Nanobody substitutions against a Holdemania ubiquitin-like domain

A helix glycine, with no side chain to fill the space among its hydrophobic neighbours, marked the binding site on this target, a ubiquitin-like domain-containing protein from Holdemania. Every structure and change in binding described here was predicted, not measured.

Target sequence: MGKEVLLCFELVCSGARFECSVDPALSLQEIVEGLQEMCPAEIREEFDLSQPLILCDAQEHKILDEQKTAAQLRLDDGFKILIY

Starting nanobody, numbered sequentially along the chain: EVQLVESGGGLVQAGGSLRLFCAASGFTDSIKIMAWLRQAPGKRREWVAYINRRGSTRYADSVRDRFTISRDNAKNTVSLQMNSLKPEDTAIYFCAAIVKFKSLNFRDPEEYDHWGQGTQVTVSS

Predicted structure:
């Protein structure tokens, strides 16, 4: 059994922050889609999935491949992702 | 309210196949994840497979390559094709759904809001 990973997200535009436990077999793209479904309506519109989102490793300042899973990217508990 | 009804369980010989069905009714547009979980005698309920609205699927390691979860959005049904069955697959199989995400850990049974009554699958050696 894989175990969940706690990830931290920040929407750079608004500064909104989220922590979310995820199945590490989900791709980053799937995770962002799920975050949109979870968010309160007032901030959900910041997840405009009609346009590509850019996901960055907050510590290394690297763009993350959104088609890779959290497990493939070896994301650990507390890993922080910036969403542009 | 969402209601889930399973069917298709039964007795099958090892190496055989069985197909389970789950019919969803009620506010089915609110369903985000459909899944199959199972509970063997004396064990805790464990996740088997899930499928999201767009048809993306995920499987427990113990069933990967043998089981296939499928969804018919027009009929609001989900099925589980189970091939190459083993005695350790013997369990009560439950259809379950997530309507509101508490997290994105869909392998955790605690995440599921709605459950069917379960259908027994017995695999004899």
């Amino acid at each position: 059994m894989g175990k969940e990973v706690l990830l931290c997200f920040e929407l750079v535009c608004s500064g909104a922050r989220f922590e979310c436990s995820v199945d590490p077999a989900l791709s980053l793209q799937e995770i962002v889609e799920g975050l949109q479904e979870m968010c309160p309506a007032e901030i959900r519109e910041e997840f405009d999935l009609s346009q590509p989102l850019i996901l960055c490793d907050a510590q290394e300042h690297k763009i993350l491949d959104e088609q890779k899973t959290a497990a493939q990217l070896r994301l650990d508990d507390g890993f922080k992702i910036l969403i542009y | 309210e969402v209601q889930l009804v399973e069917s298709g369980g039964g007795l099958v010989q090892a190496g055989g196949s069985l197909r389970l069905f789950c019919a969803a009714s009620g506010f089915t547009d609110s369903i985000k994840i459909m899944a199959w979980l199972r509970q063997a005698p004396g064990k805790r309920r464990e996740w088997v497979a899930y499928i999201n609205r767009r048809g993306s699927t995920r499987y427990a390691d113990s069933v990967r390559d043998r089981f296939t979860i499928s969804r018919d959005n027009a009929k609001n049904t989900v099925s589980l094709q189970m091939n190459s069955l083993k005695p350790e697959d013997t369990a009560i199989y439950f259809c379950a759904a997530i309507v509101k995400f508490k997290s994105l850990n869909f392998r955790d049974p605690e995440e599921y809001d709605h459950w069917g009554q379960g259908t027994q699958v017995t695999v004899s050696s």

That glycine, G34, shared a helix with the acidic E30, E33 and E37, beside a strand running from C20 to V22. Nearby target loops carried two more acids, E4 and D23. The nanobody began with K32 of CDR1 against target E37, CDR2 along the helix and the loop before it, and CDR3 spanning helix and strand. Each candidate was made from the current lead, the best design up to that point, and all substitutions were in the binder.

Candidate 1. CDR3 received F to L at position 101 and E to R at position 111. F101 had rested on target G34, E37 and M38, while E111 had no steady partner. Against the target, this variant was predicted to perform better than the starting design, and it became the current lead. L101 kept E37 and M38, and R111 formed a salt bridge with target E4. Binder N105 gained contact with target D23, although Y50, R54 and N105 each lost a polar interaction. The charge reversal plausibly suited this acidic surface, but neither substitution was tested alone.

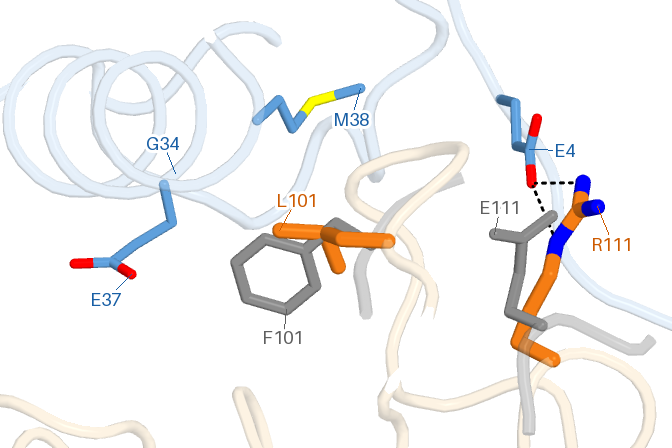
F to L at position 101 and E to R at position 111, with old side chains gray, new ones orange, and target E4, G34, E37 and M38 blue. In every panel, a dashed line is a polar contact in that particular model; the text counts only contacts that most of the models share.

Candidate 2. K to R at position 32 came with R to N at position 107. K32 had grazed target E37, and R107 in CDR3 had formed a salt bridge with D23. With these substitutions, the binder was expected to bind far less tightly. No reliable pose emerged. Since position 32 kept its charge, the lost pairing with D23 was the likelier cause.

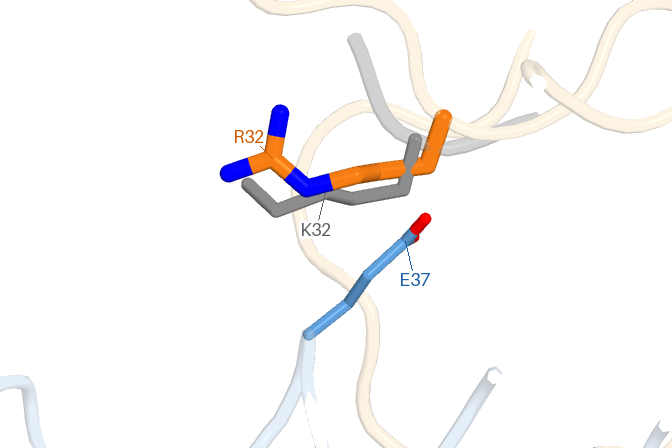
K to R at position 32, with target E37.

Candidate 3. The substitutions were R to M at position 58 and R to H at position 111. R58 in CDR2 had hydrogen-bonded to the backbone of target A25, leaned on L26 and paired with E30, while R111 had paired with E4. The predicted outcome was a far looser binder than the current lead. Its placement was uncertain, but giving up two positive charges against an acidic site may have been costly.

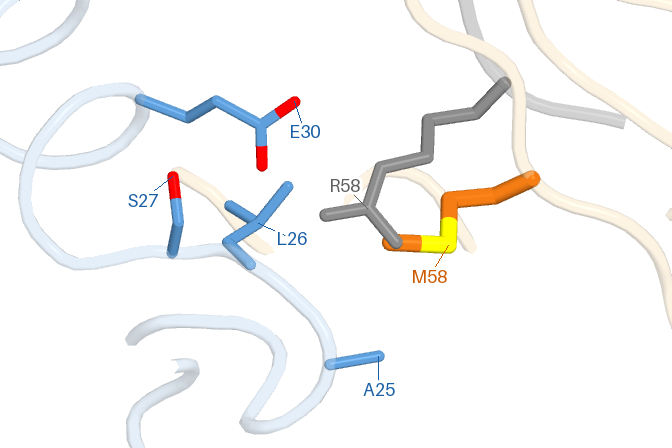
R to M at position 58, with target A25, L26, S27 and E30.

Candidate 4. Two CDR3 neighbours changed, L to I at position 104 and N to R at position 105. L104 had nestled among target C20, V22, I31, G34 and M38, its backbone hydrogen-bonded to those of S21 and D23. N105 had hydrogen-bonded to target E4 and touched D23. This variant was predicted to perform far worse than the current lead. There was no dependable model to inspect, though a long arginine may have fitted poorly where the compact asparagine had been.

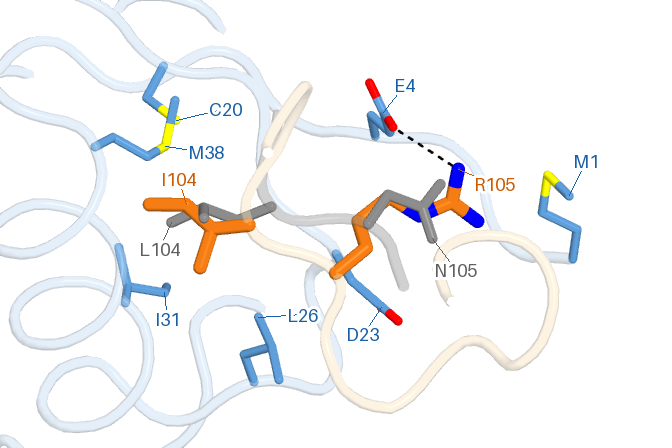
L to I at position 104 and N to R at position 105, with target E4, C20, D23, I31 and M38.

Candidate 5. R to K at position 58 was paired with L to K at position 104. The arginine had contacted target A25, L26 and E30, and the leucine had occupied the hydrophobic groove between strand and helix. With both lysines, the binder was expected to bind much less tightly. It could not be placed with confidence. Burying a charge in that groove seemed the more serious problem.

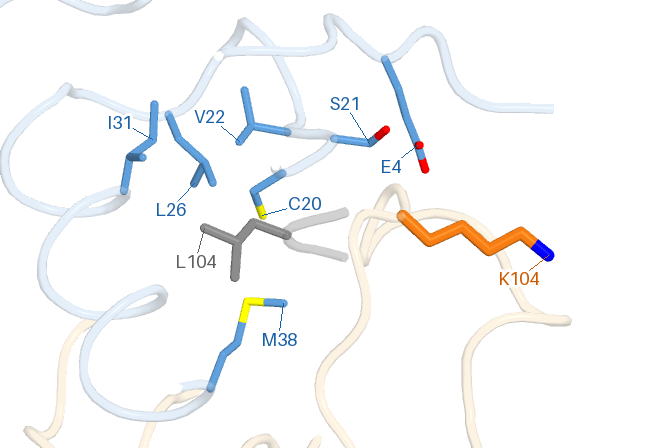
L to K at position 104, laid onto the earlier design's pose, with target C20, V22, I31 and M38.

Candidate 6. Histidine entered twice, as S to H at position 103 and R to H at position 107. S103 had lain against target S21, and R107 had paired with D23. The prediction was for much looser binding than the current lead, with no trustworthy pose. Histidine is bulkier than serine and mostly uncharged at neutral pH, so crowding by the strand or loss of the salt bridge could have been responsible.

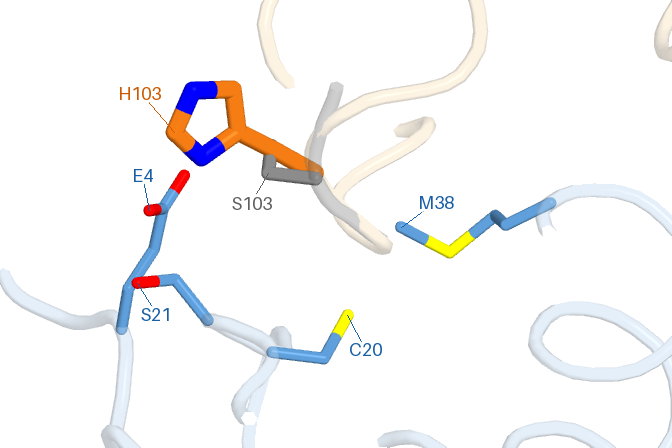
S to H at position 103, with target E4, C20, S21 and M38.

Candidate 7. This candidate carried N to T at position 52 and S to T at position 103. N52 in CDR2 had brushed target E33, and S103 had touched S21. Against the target, it was predicted to outperform the current lead, and both threonines were carried forward. T52 had no steady contact, whereas T103 kept S21 and added a hydrogen bond to target E4. Binder R53 also settled against target E37. Threonine's branched, hydroxyl-bearing side chain may have steadied either loop, but the two effects could not be separated.

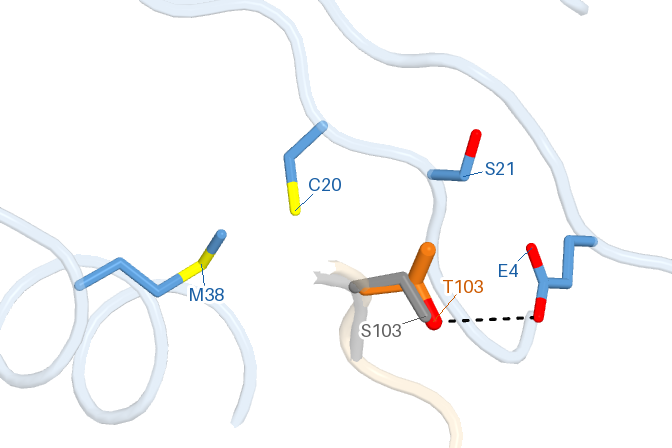
S to T at position 103, with target E4, C20, S21 and M38.

Candidate 8. R to I at position 54 accompanied L to Y at position 101. In the current lead, R54 had lain along target E33 and Q36, hydrogen-bonding to Q36 and pairing with E37, while L101 had touched M38. With this pair, the binder was expected to bind far less tightly. No convincing complex was obtained. Isoleucine could not replace arginine's polar interactions, and tyrosine may have been awkwardly large against the helix.

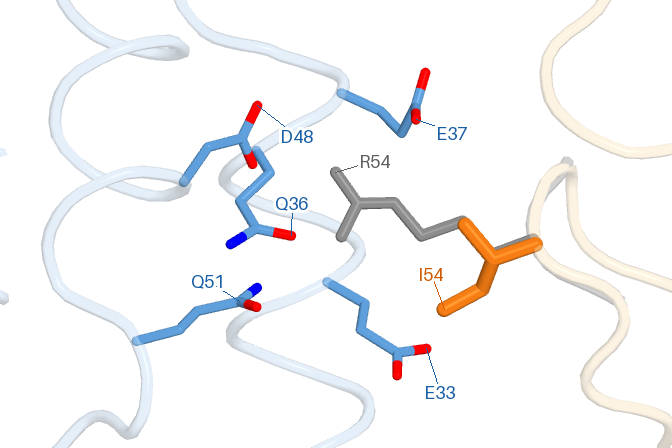
R to I at position 54, laid onto the earlier design's pose, with target E33, Q36 and E37.

Candidate 9. The substitutions were L to F at position 104 and N to L at position 105. L104 had filled the groove, with N105 beside target E4 and D23. The computed outcome was a far looser binder than the current lead, and its pose was unresolved. The ring may have strained the groove, while leucine at 105 would have put a nonpolar group beside two acids and removed a hydrogen bond.

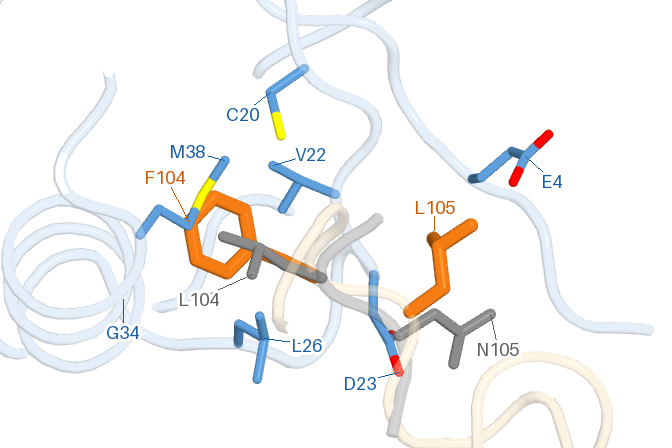
L to F at position 104 and N to L at position 105, with target E4, C20, V22, D23 and G34.

Candidate 10. R to Y at position 107 and R to P at position 111 replaced the salt-bridge partners of target D23 and E4, respectively. This variant was predicted to perform far worse than the current lead. No contacts could be read reliably. Losing both charge pairs was a plausible cause, and proline might also have distorted CDR3.

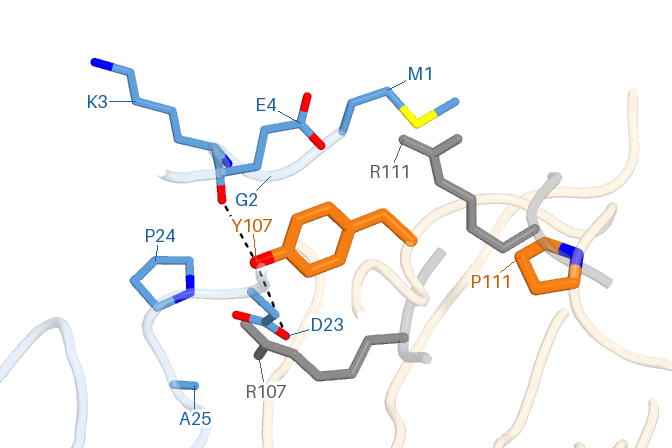
R to Y at position 107 and R to P at position 111, with target G2, E4, D23 and A25.

Candidate 11. S to T at position 56 came with F to Y at position 106. S56 in CDR2 had hydrogen-bonded to target E33, and F106 had made no consistent contact. With these substitutions, the binder was expected to bind more tightly, and it became the current lead. T56 kept the bond to E33, and Y106 just reached target G34. Such small contact changes did not explain the gain.

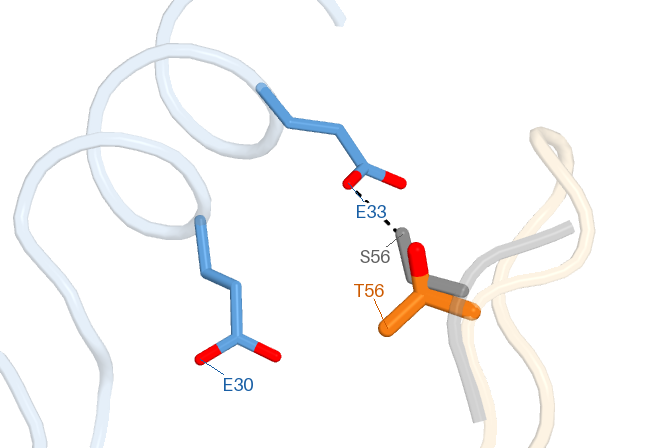
S to T at position 56, with target E30 and E33.

Candidate 12. CDR2 received Y to L at position 50 and R to S at position 54. Y50 had skimmed target L26, while R54 had rested on E33 and hydrogen-bonded to Q36. The prediction pointed to a far looser binder than the current lead, without a settled pose. Serine probably lacked the reach and charge for this part of the helix, though Y50 may also have supported the nanobody's own loops.

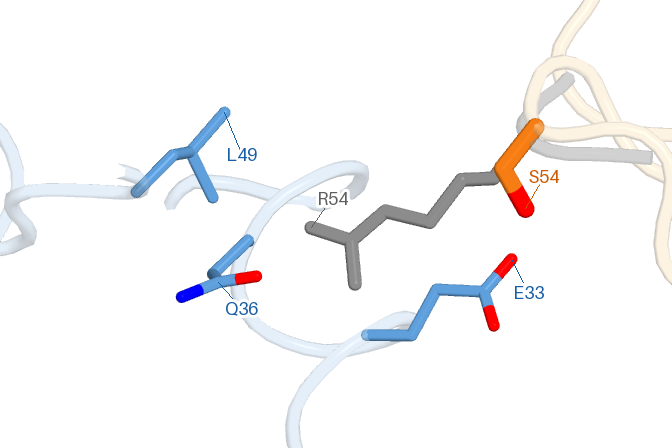
R to S at position 54, laid onto the earlier design's pose, with target E33, Q36 and L49.

Candidate 13. Two leucines changed, L to M at position 101 and L to F at position 104. L101 had touched target E37 and M38, and L104 had contacted the whole groove, including L35. This variant was predicted to perform worse than the current lead. Both new residues kept the same partners, and the backbone hydrogen bonds survived, so the contacts did not account for the loss. A poorer fit of the larger ring was one possibility.

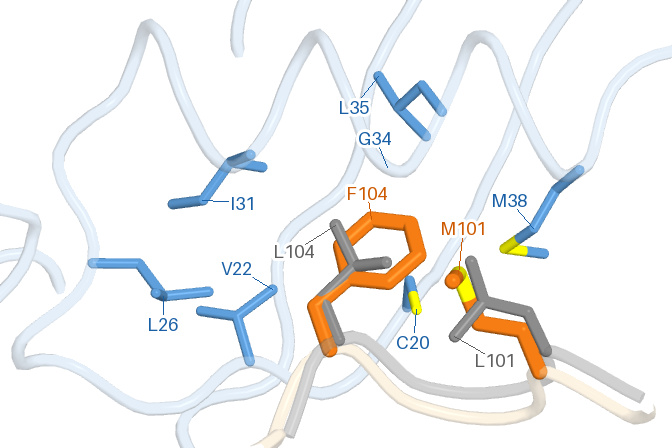
L to M at position 101 and L to F at position 104, with target C20, V22, I31, G34, L35 and M38.

Candidate 14. R to K at position 54 was combined with R to Q at position 58. R54 had contacted target E33 and Q36, and R58 had bonded to A25 and E30. With these substitutions, the binder was expected to bind about as tightly, and the current lead was retained. K54 stayed on E33 and Q58 only grazed E30, but binder Y50 gained a hydrogen bond to E30 and Y106 met target L26. Those contacts may have compensated, and the salt bridge from position 58 appeared dispensable here.

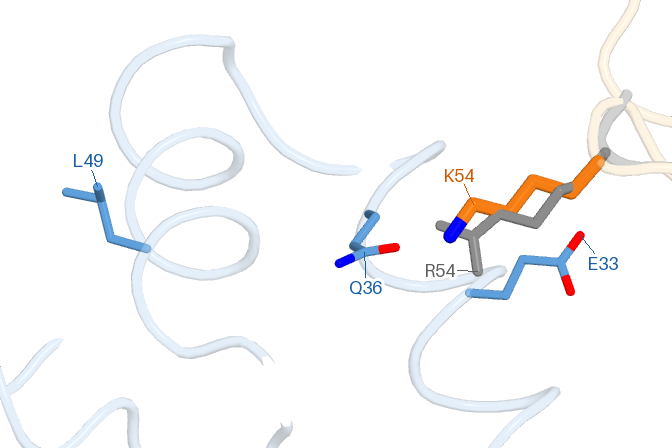
R to K at position 54, with target E33, Q36 and L49.

Candidate 15. The substitutions were K to L at position 102 and R to Y at position 107. K102 had lightly touched target C20 and M38, and R107 had paired with D23. The predicted outcome was much looser binding than the current lead. No pose was credible, but the result again suggested that D23 needed a positive partner.

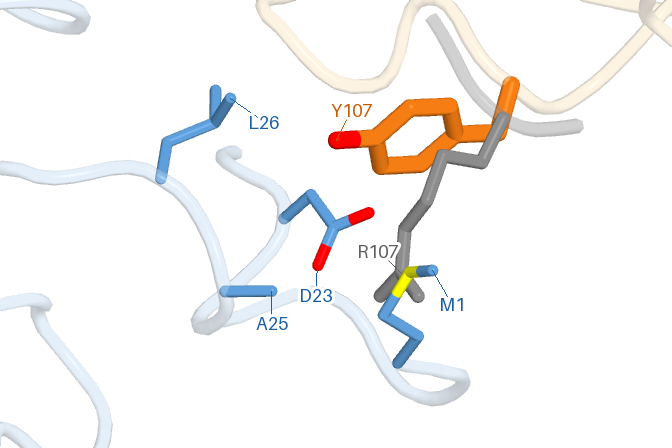
R to Y at position 107, with target M1, D23, A25 and L26.

Candidate 16. L to Q at position 101 came with L to I at position 104. L101 had lain on target E37 and M38, and L104 in the groove. This variant was predicted to perform on par with the current lead and was not adopted. Q101 kept M38, and I104 kept all of leucine's contacts. Binder R54 gained packing against target Q36 and a salt bridge with E37, while R58 reached L26. Isoleucine thus seemed acceptable, which shifted suspicion in candidate 4 toward the arginine at 105.

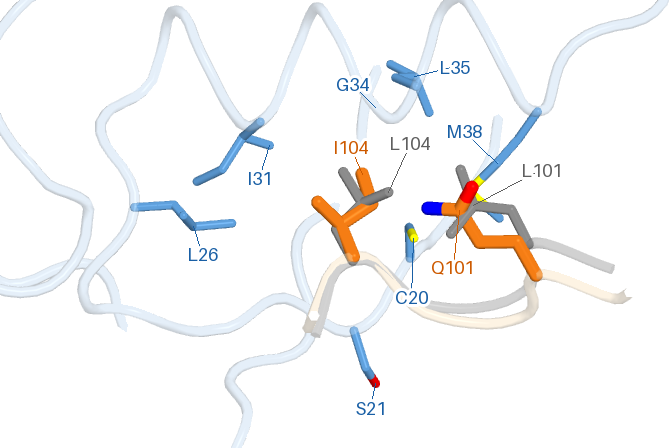
L to Q at position 101 and L to I at position 104, with target C20, I31, G34, L35 and M38.

Candidate 17. K to L at position 102 returned, now with R to E at position 107. K102 had brushed target C20 and M38, and R107 had formed its salt bridge with D23. With this pair, the binder was expected to bind far less tightly. L102 made only glancing contact with target C20 and S21, while E107 put a negative charge close to D23. Repulsion in place of attraction was the likely reason.

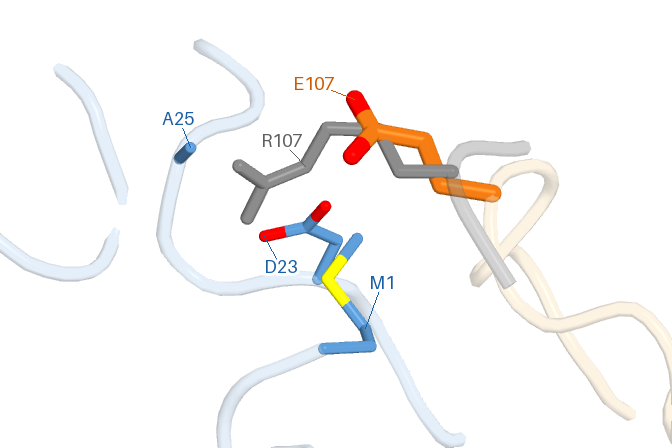
R to E at position 107, with target M1, D23 and A25.

Candidate 18. T to H at position 103 accompanied R to A at position 111. T103 had rested on target S21, and R111 had paired with E4. The computed outcome was a far looser binder than the current lead. H103 lost S21 and only skimmed target M38, and A111 had no steady partner. Either loss could have contributed.

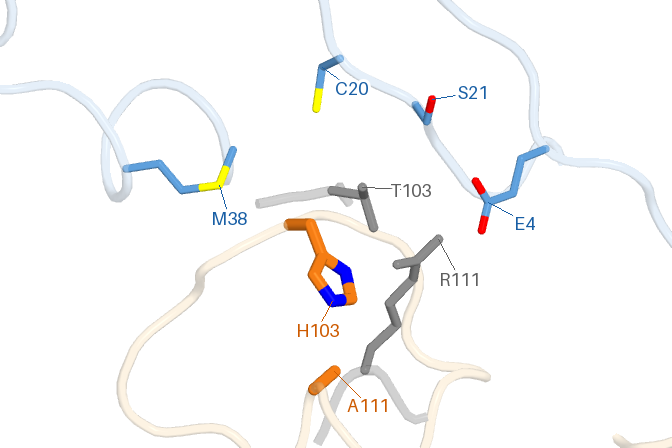
T to H at position 103 and R to A at position 111, with target E4, C20, S21 and M38.

The best design overall was candidate 11, predicted to bind far better than the start. It carried T52, T56, L101, T103, Y106 and R111, accumulated through candidates 1, 7 and 11.

Final sequence: EVQLVESGGGLVQAGGSLRLFCAASGFTDSIKIMAWLRQAPGKRREWVAYITRRGTTRYADSVRDRFTISRDNAKNTVSLQMNSLKPEDTAIYFCAAIVKLKTLNYRDPERYDHWGQGTQVTVSS

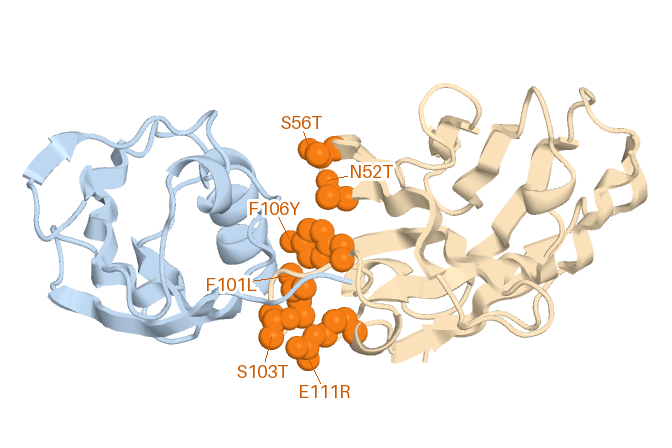
The whole final complex, with the target pale blue, the binder pale orange and the side chains that differ from the start as orange spheres.

Because substitutions always came in pairs, preferences at single positions remained inferences. The predictions favored an aliphatic anchor at binder position 104, leucine or perhaps isoleucine, seated in the groove by target G34 with its backbone bonded to S21 and D23. Around it they favored a small hydroxyl residue at 103, asparagine at 105, and arginines at 107 and 111 to meet target D23 and E4. Position 101, against target M38, accepted a medium-sized leucine or glutamine.

In CDR2, the predictions favored long, positive side chains along the acidic helix, with R53 left paired to target E37 and arginine or lysine at 54. Threonines at 52 and 56 both hydrogen-bonded to target E33 in the final model, and position 58 accepted arginine or glutamine. The predictions argued against a charge or an aromatic ring at 104, histidine at 103, arginine or leucine at 105, and any loss of positive charge at 54, 107 or 111.